# Nanobody design against an AsnC/Lrp ligand binding domain

The target was Transcription regulator AsnC/Lrp ligand binding domain-containing protein.

Target sequence: MLAFVHIEVTQGNLDEVGDALASVPEIVEAFSTTGGGDLLARVVARDNAHLEDVVQKLISLPGVVRTRTEVALRERVPHRLLPLVEAVGRAARR

Starting nanobody, numbered sequentially along the chain: QVQLQESGGGLVQSGGSLRLSCAASRNISDFALMGWYRQAPGNQRELVASISKSGRPEYVDSVKGRFTISRDIAENTVYLQMNSLNPEDTAVYYCKGILKSGSERTGYWGKGTQVTVSS

Backbone model:
């Protein structure tokens, strides 16, 4: 199952928390973001219990203040690049 | 609002024992997880022990067999019994409680209590 975890960190701890995410194998990618959160992590887990264990690990990090988890339901568009590559090629020939 | 207050720290000789208490301003059965952390001067704050909502404890390897986390729901208090203390256990000890509300988890910290273990 796929989830997105928004992570809020204490001031001055963004780099430390961000680096700590690399040691969590269930995190397949993560980003520093603008707006209401500090970090956004893409998490892959076997089931809800496994996802809860991952989120508990994240909120237990000393620099983490809050997490918010959104579980992905139906995949609407799969991860892909070919349509973008084709669109860029058409625009460049104009 | 959530308030956590640690107590029971102090000075103790190597090999001695202390019991830390963390009093909560709300029912501790509401927390998804409660835990004890410690921070020595110049070091990062680190997890020591945690206790789940169901009462299951977990420990880091360096304290297993020496420390025991427990709770008293009626007193809204979480305890850390520390036995066989050594100077490397010297730190400020912090209580943390984690509340879950829907898809959110929020961590709350106490102010800390100093534990000093003399050789």
């Amino acid at each position: 199952m796929l989830a997105f975890v928004h992570i809020e960190v204490t001031q001055g701890n963004l780099d430390e928390v961000g680096d700590a995410l690399a040691s969590v194998p269930e995190i397949v990618e993560a980003f520093s973001t603008t707006g209401g959160g500090d970090l956004l992590a893409r998490v892959v887990a076997r089931d809800n219990a496994h996802l809860e264990d991952v989120v508990q690990k994240l909120i237990s990090l000393p620099g983490v203040v809050r997490t918010r988890t959104e579980v992905a339901l139906r995949e609407r568009v799969p991860h892909r690049l070919l349509p973008l590559v084709e669109a860029v090629g058409r625009a460049a020939r104009r | 609002q959530v308030q956590l207050q640690e107590s029971g720290g102090g000075l103790v000789q190597s090999g001695g024992s202390l019991r830390l208490s963390c009093a909560a301003s709300r029912n501790i059965s509401d927390f998804a997880l409660m835990g004890w952390y410690r921070q020595a001067p110049g070091n990062q704050r680190e997890l020591v022990a945690s206790i789940s909502k169901s009462g299951r404890p977990e420990y880091v390897d360096s304290v297993k067999g020496r420390f025991t986390i427990s709770r008293d729901i009626a007193e809204n208090t979480v305890y850390l019994q520390m036995n066989s203390l050594n100077p490397e256990d010297t730190a400020v000890y912090y209580c943390k409680g984690i509340l879950k509300s829907g898809s959110e988890r929020t961590g709350y910290w106490g102010k800390g209590t100093q534990v000093t273990v003399s050789s």

All structures and binding effects described here were computed, and none was measured.

## CDR2 and the CDR3 strand

The first mutant, R56K, replaced a CDR2 arginine that had no lasting contact with the target. The modelled interaction stayed about the same, and the starting design remained the current lead. The lysine found no partner either, as might be expected for a conservative swap away from the interface.

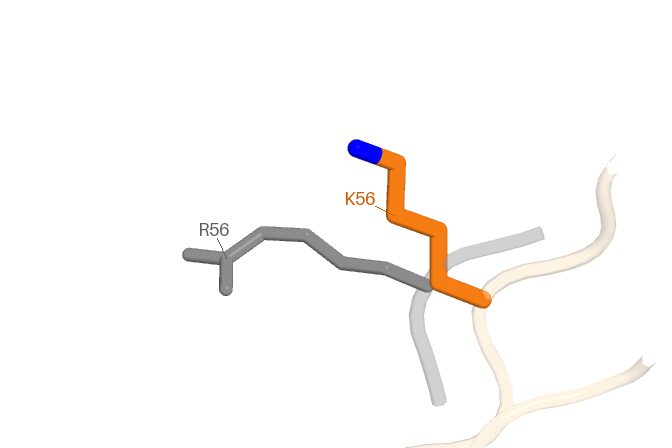
R56K, with no target residue near enough to draw; close-ups show the old side chain in gray, the new one in orange and target residues in blue. Only one of the repeated predictions is pictured each time, with dashes for its possible hydrogen bonds; the discussion ignores those that don't recur across predictions.

S103K, E104N and R105S changed a CDR3 stretch that ran alongside a target strand. Binder S103 and R105 made backbone hydrogen bonds with target T69 and T67, respectively. Binder E104 lay against target R68, and the R105 side chain covered V55 and I59 on a target helix. The combination was predicted to impair binding. It gave no reliable pose, so lost helix packing was only one possible cause.

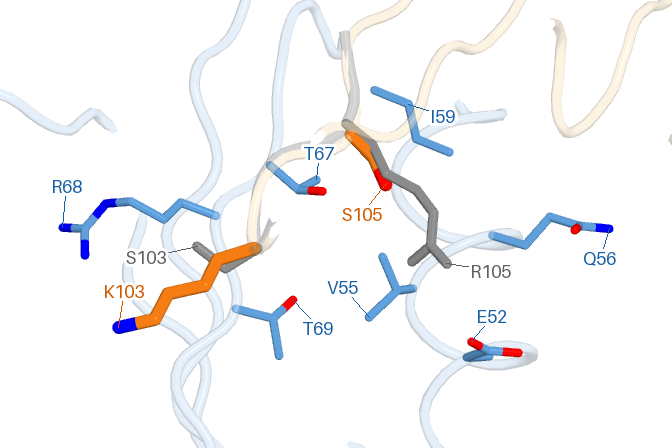
R105S and S103K, with target E52, V55, Q56, I59 and T67 to T69.

The next mutant combined A32S and P57I, at CDR1 and CDR2 positions with no steady contacts, with R105Y at the arginine covering the helix. These swaps were predicted to be tolerated, without displacing the lead. Binder Y105 kept the strand pairing, packed against target V55, Q56 and I59, and hydrogen-bonded to E52. Binder S32 grazed target Q56, while I57 stayed clear. Gains may have offset losses, since binder W109 left target P62.

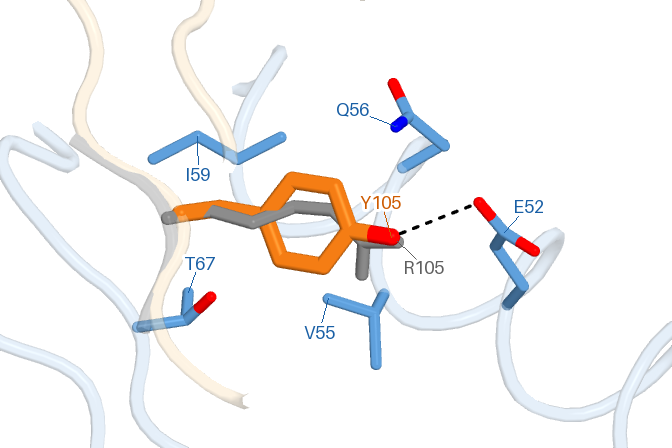
R105Y, with target E52, V55, Q56, I59 and T67.

K100R, S103A and T106G altered the binder residues that formed a salt bridge with target E52, paired with T69 and hydrogen-bonded to R66, respectively. The modelled interaction got much weaker, and no dependable pose emerged. Glycine removes the threonine hydroxyl and can loosen a strand, but its share of the damage could not be separated.

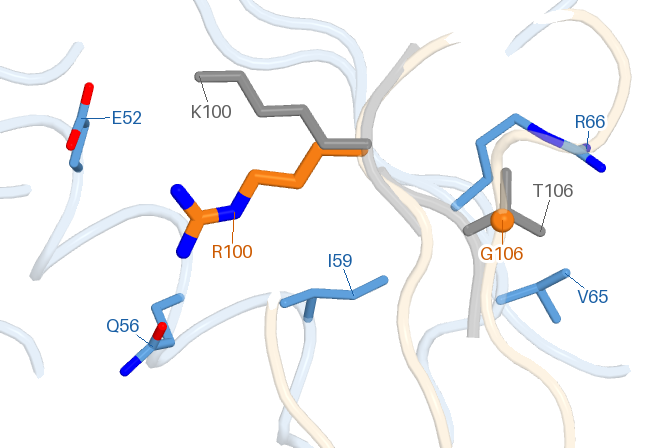
K100R and T106G laid onto the lead's pose, with target E52, Q56, I59, V65 and R66.

K100N and S103Y revisited two of those sites, together with G107I at a glycine whose backbone paired with target V65. This set was predicted to be severely damaging. The pose was too uncertain to read, though losing the charge opposite target E52 or crowding the strand with isoleucine could have contributed.

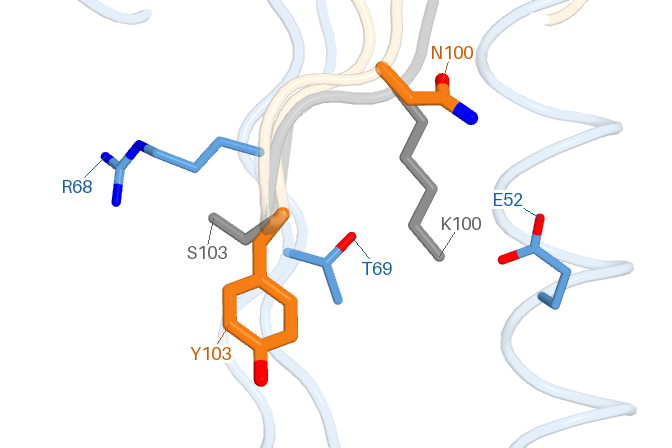
S103Y and K100N, with target E52, R68 and T69.

S103W was then tried alone, at the serine paired with target T69. Predicted binding was essentially unchanged, and the swap was not kept. The tryptophan preserved the pairing and reached target L51, T69 and V71, while binder E104 gained a salt bridge to target R66. The contacts did not explain why these additions brought no benefit.

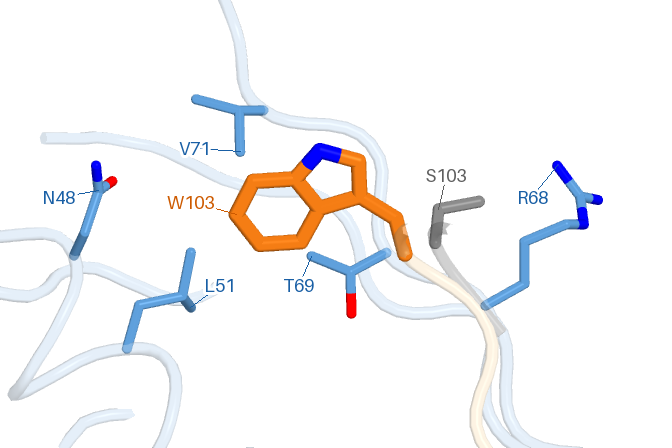
S103W, with target N48, L51, R68, T69 and V71.

## The helix face and the neighbouring strand

L33W enlarged a CDR1 leucine that rested on target Q56. It was predicted to improve binding and became the current lead. The tryptophan rested on the same glutamine, probably covering more of it with its broad ring. In this design, binder R105 also hydrogen-bonded to target Q56.

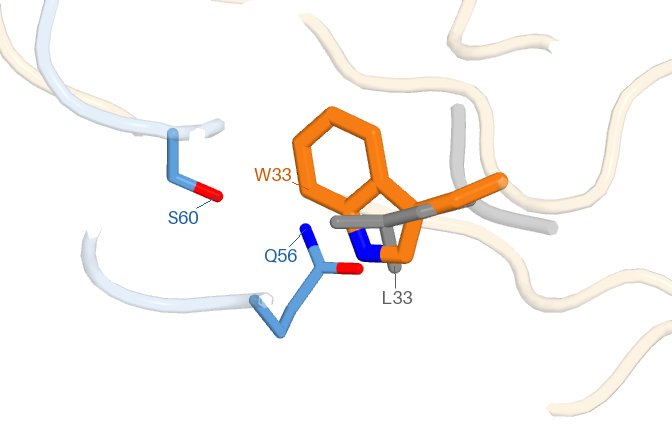
L33W, with target Q56 and S60.

On that background, I98L rearranged the CDR3 side chain that packed against target I59. Although the two residues are isomers, the swap was predicted to impair binding sharply. Leucine still touched target I59, but binder W33 and R105 both lost their contacts with target Q56. Moving the branch point away from the backbone may have disturbed these neighbours.

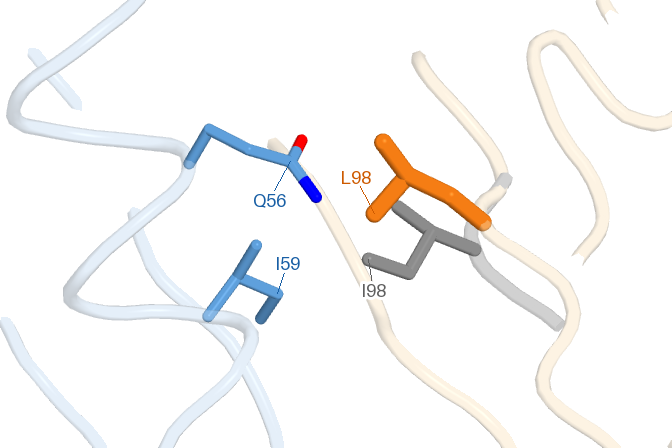
I98L, with target Q56 and I59.

S103H, R105H and G107W changed the binder residues paired with target T69, T67 and V65, including the arginine that contacted V55, Q56 and I59. A much weaker modelled interaction resulted, with no trustworthy pose. Tryptophan may have been too large for the glycine's place, although either histidine could also have mattered.

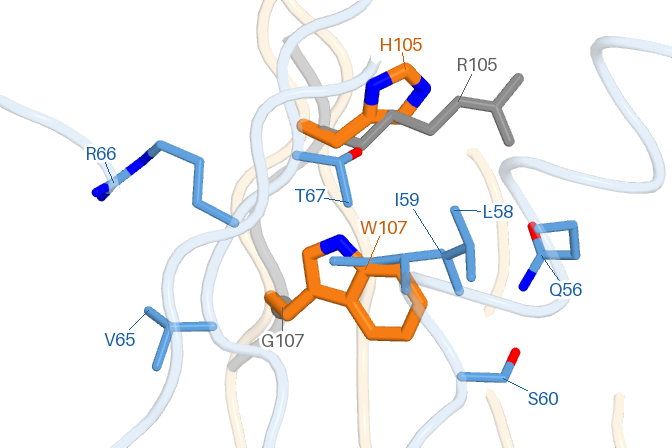
R105H and G107W laid onto the lead's pose, with target Q56, L58, I59, S60 and V65 to T67.

R105T shortened that arginine with no accompanying swap. This was predicted to be damaging. Threonine retained the strand pairing and the packing on target V55 and I59, but lost the hydrogen bond to Q56. Binder W33, Y37 and R45 also lost contact with target Q56, S60 and P62, respectively, suggesting that the nanobody sat differently.

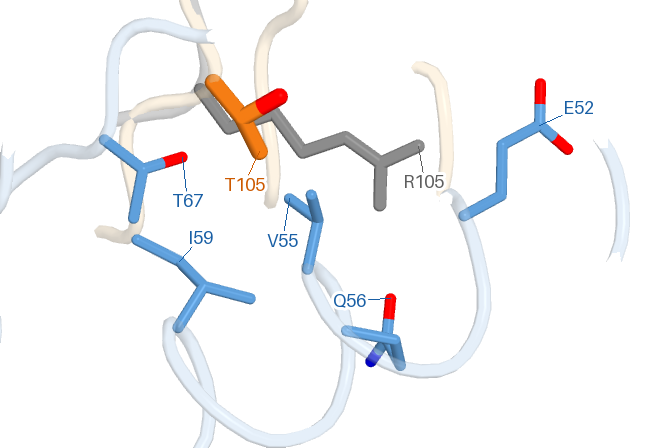
R105T, with target E52, V55, Q56, I59 and T67.

S103P put a proline in place of the serine paired with target T69. It was predicted to be tolerated but was not carried forward. The backbone hydrogen bond survived, presumably through the carbonyl because proline has no amide hydrogen, and the ring leaned on target R68. This position appeared to contribute mainly through its backbone.

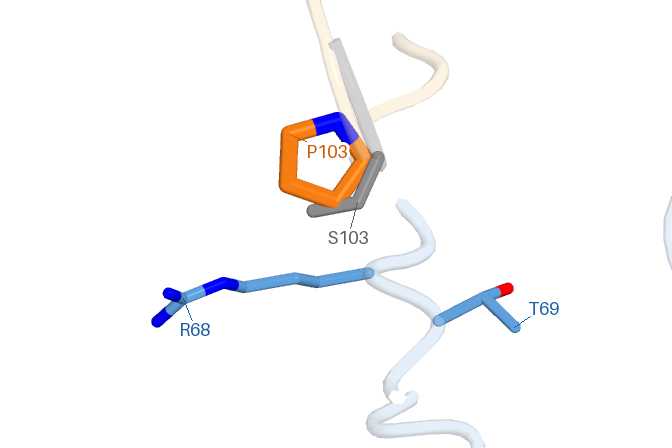
S103P, with target R68 and T69.

R105F offered an aromatic ring in place of the arginine lying across target V55, Q56 and I59. The modelled interaction weakened. Phenylalanine kept the strand pairing and packed on target E52, V55 and I59, but could not hydrogen-bond to Q56. Nonpolar bulk alone seemed a poor match beside the acidic E52.

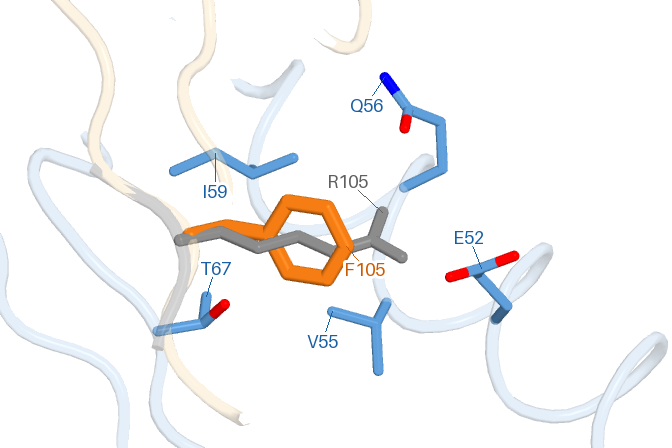
R105F, with target E52, V55, Q56, I59 and T67.

R105Y replaced the same arginine, now as a single swap on the W33 lead. It was predicted to impair binding. Tyrosine hydrogen-bonded to target E52 and covered V55 and I59, but the bond to Q56 was gone. Its earlier tolerance had come with binder L33 and two other swaps, so its effect may have depended on its surroundings.

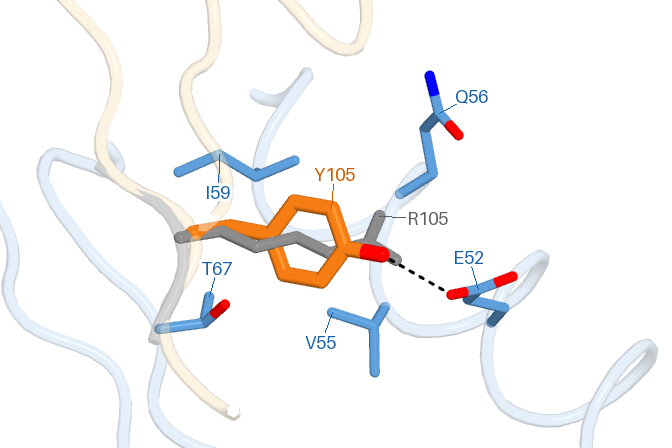
R105Y, with target E52, V55, Q56, I59 and T67.

W33T put a small polar residue where the tryptophan lay on target Q56. The swap was predicted to be damaging. Threonine made no steady contact, and binder Y37 and W109 lost their hold on target S60 and P62. Position 33 apparently needed enough bulk to reach the helix.

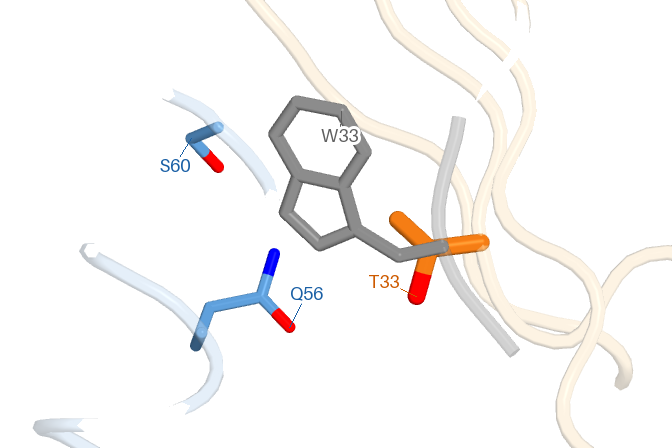
W33T, with target Q56 and S60.

I98V trimmed one carbon from the isoleucine against target I59. The modelled interaction got stronger, and this mutant became the current lead. Valine kept that contact, while binder W33, Y37 and Q44 gained packing on target S60, P62 and E16, respectively. Unlike leucine, valine keeps isoleucine's branch next to the backbone, and its smaller size may have let the surfaces settle closer.

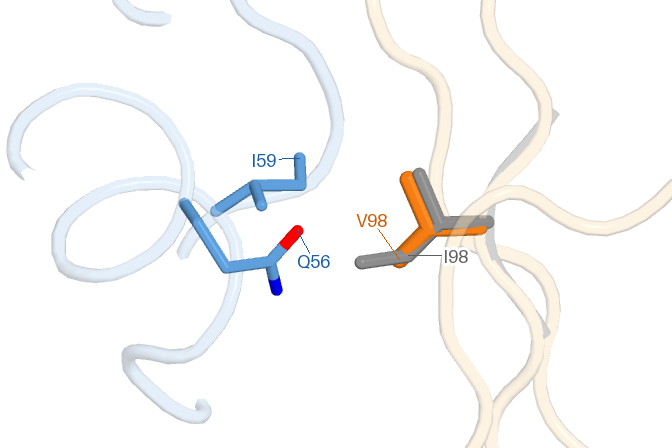
I98V, with target Q56 and I59.

S52Y, R105K and G107A came together on the W33 and V98 background. Binder S52 in CDR2 had no steady contact, R105 covered target V55 and I59 while pairing with T67, and G107 paired with target V65. The trio was predicted to be advantageous and was carried forward.

Binder K105 kept the arginine's contacts and added a salt bridge to target E52. Binder A107 stayed paired, with its methyl against target I59 and V65, whereas Y52 only brushed target Q56. The recently gained packing on target S60 and E16 was lost. The salt bridge and the methyl were both plausible contributors, but neither was tested alone.

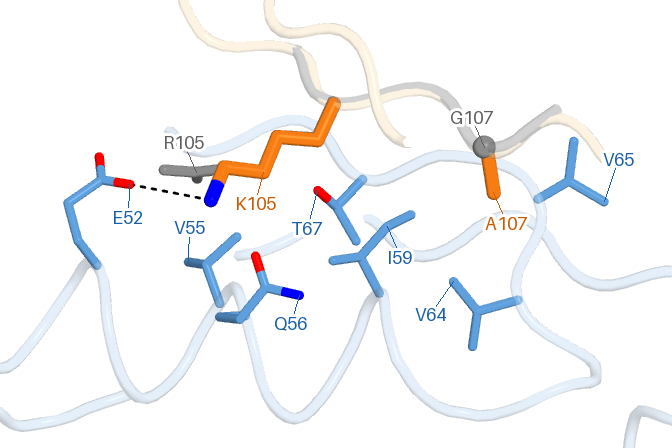
R105K and G107A, with target E52, V55, Q56, I59, V64, V65 and T67.

S103W was tried on this lead, where the serine still paired with target T69. The modelled interaction hardly changed, and serine was retained. Tryptophan kept the pairing and packed on target T69 and V71, while binder K105 gained a hydrogen bond to target Q56. Again, extra surface at this end of the strand seemed to count for little.

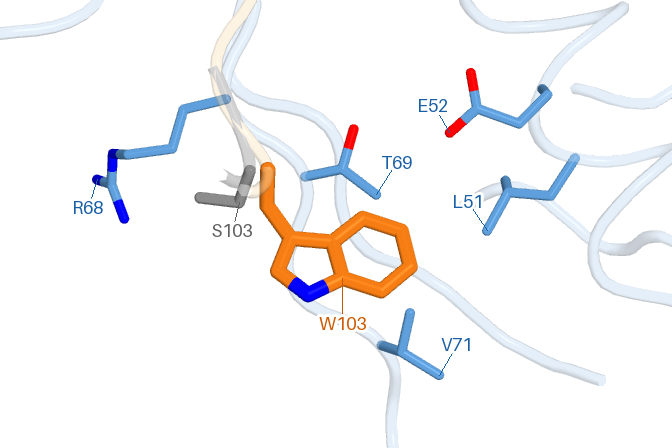
S103W, with target L51, E52, R68, T69 and V71.

## The interface as a whole

The best design carried L33W, S52Y, I98V, R105K and G107A. It was predicted to bind far better than the starting nanobody, with a confidently modelled interface.

Final sequence: QVQLQESGGGLVQSGGSLRLSCAASRNISDFAWMGWYRQAPGNQRELVASIYKSGRPEYVDSVKGRFTISRDIAENTVYLQMNSLNPEDTAVYYCKGVLKSGSEKTAYWGKGTQVTVSS

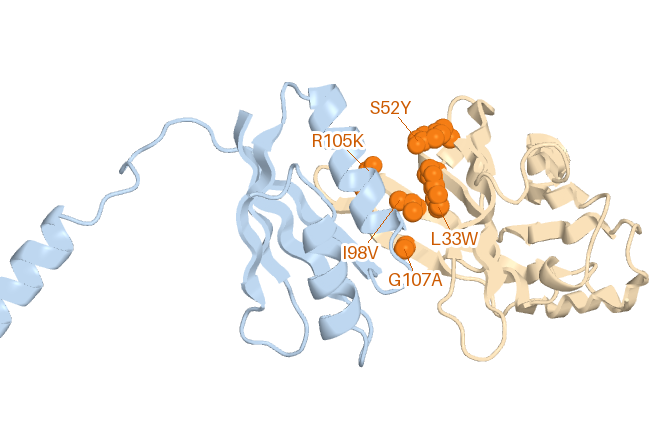
The final complex, with the target in pale blue, the binder in pale orange and side chains that differ from the start as orange spheres.

The predictions favored a CDR3 strand paired through binder positions 103, 105 and 107 with target T69, T67 and V65, with side chains packed against the adjacent helix. On that helix, they favored tryptophan at binder position 33 over target Q56, and a small β-branched valine at 98 against target I59. Position 105 did best with a long, positively charged residue that lay across target V55 and I59 and offered a polar tip to E52 or Q56. Alanine fitted at 107, with lysine at 105 and tyrosine at 52 alongside it. Position 103 accepted serine, proline or tryptophan about equally.

The favored design also kept binder K100 opposite target E52, E104 against R68 and T106 bonded to R66. Binder Y37 and K96 bonded to the backbone of target S60 and I59, binder Y37, R45 and W109 surrounded target P62, and binder Q44 reached target E16. None of these binder residues was tested individually.

The predictions disfavored threonine at binder position 33, leucine at 98, and threonine or an aromatic ring at 105 in the presence of W33. Bulky residues at 107 and replacements of K100 or T106 also warrant caution, although they were tried only in combination with other swaps.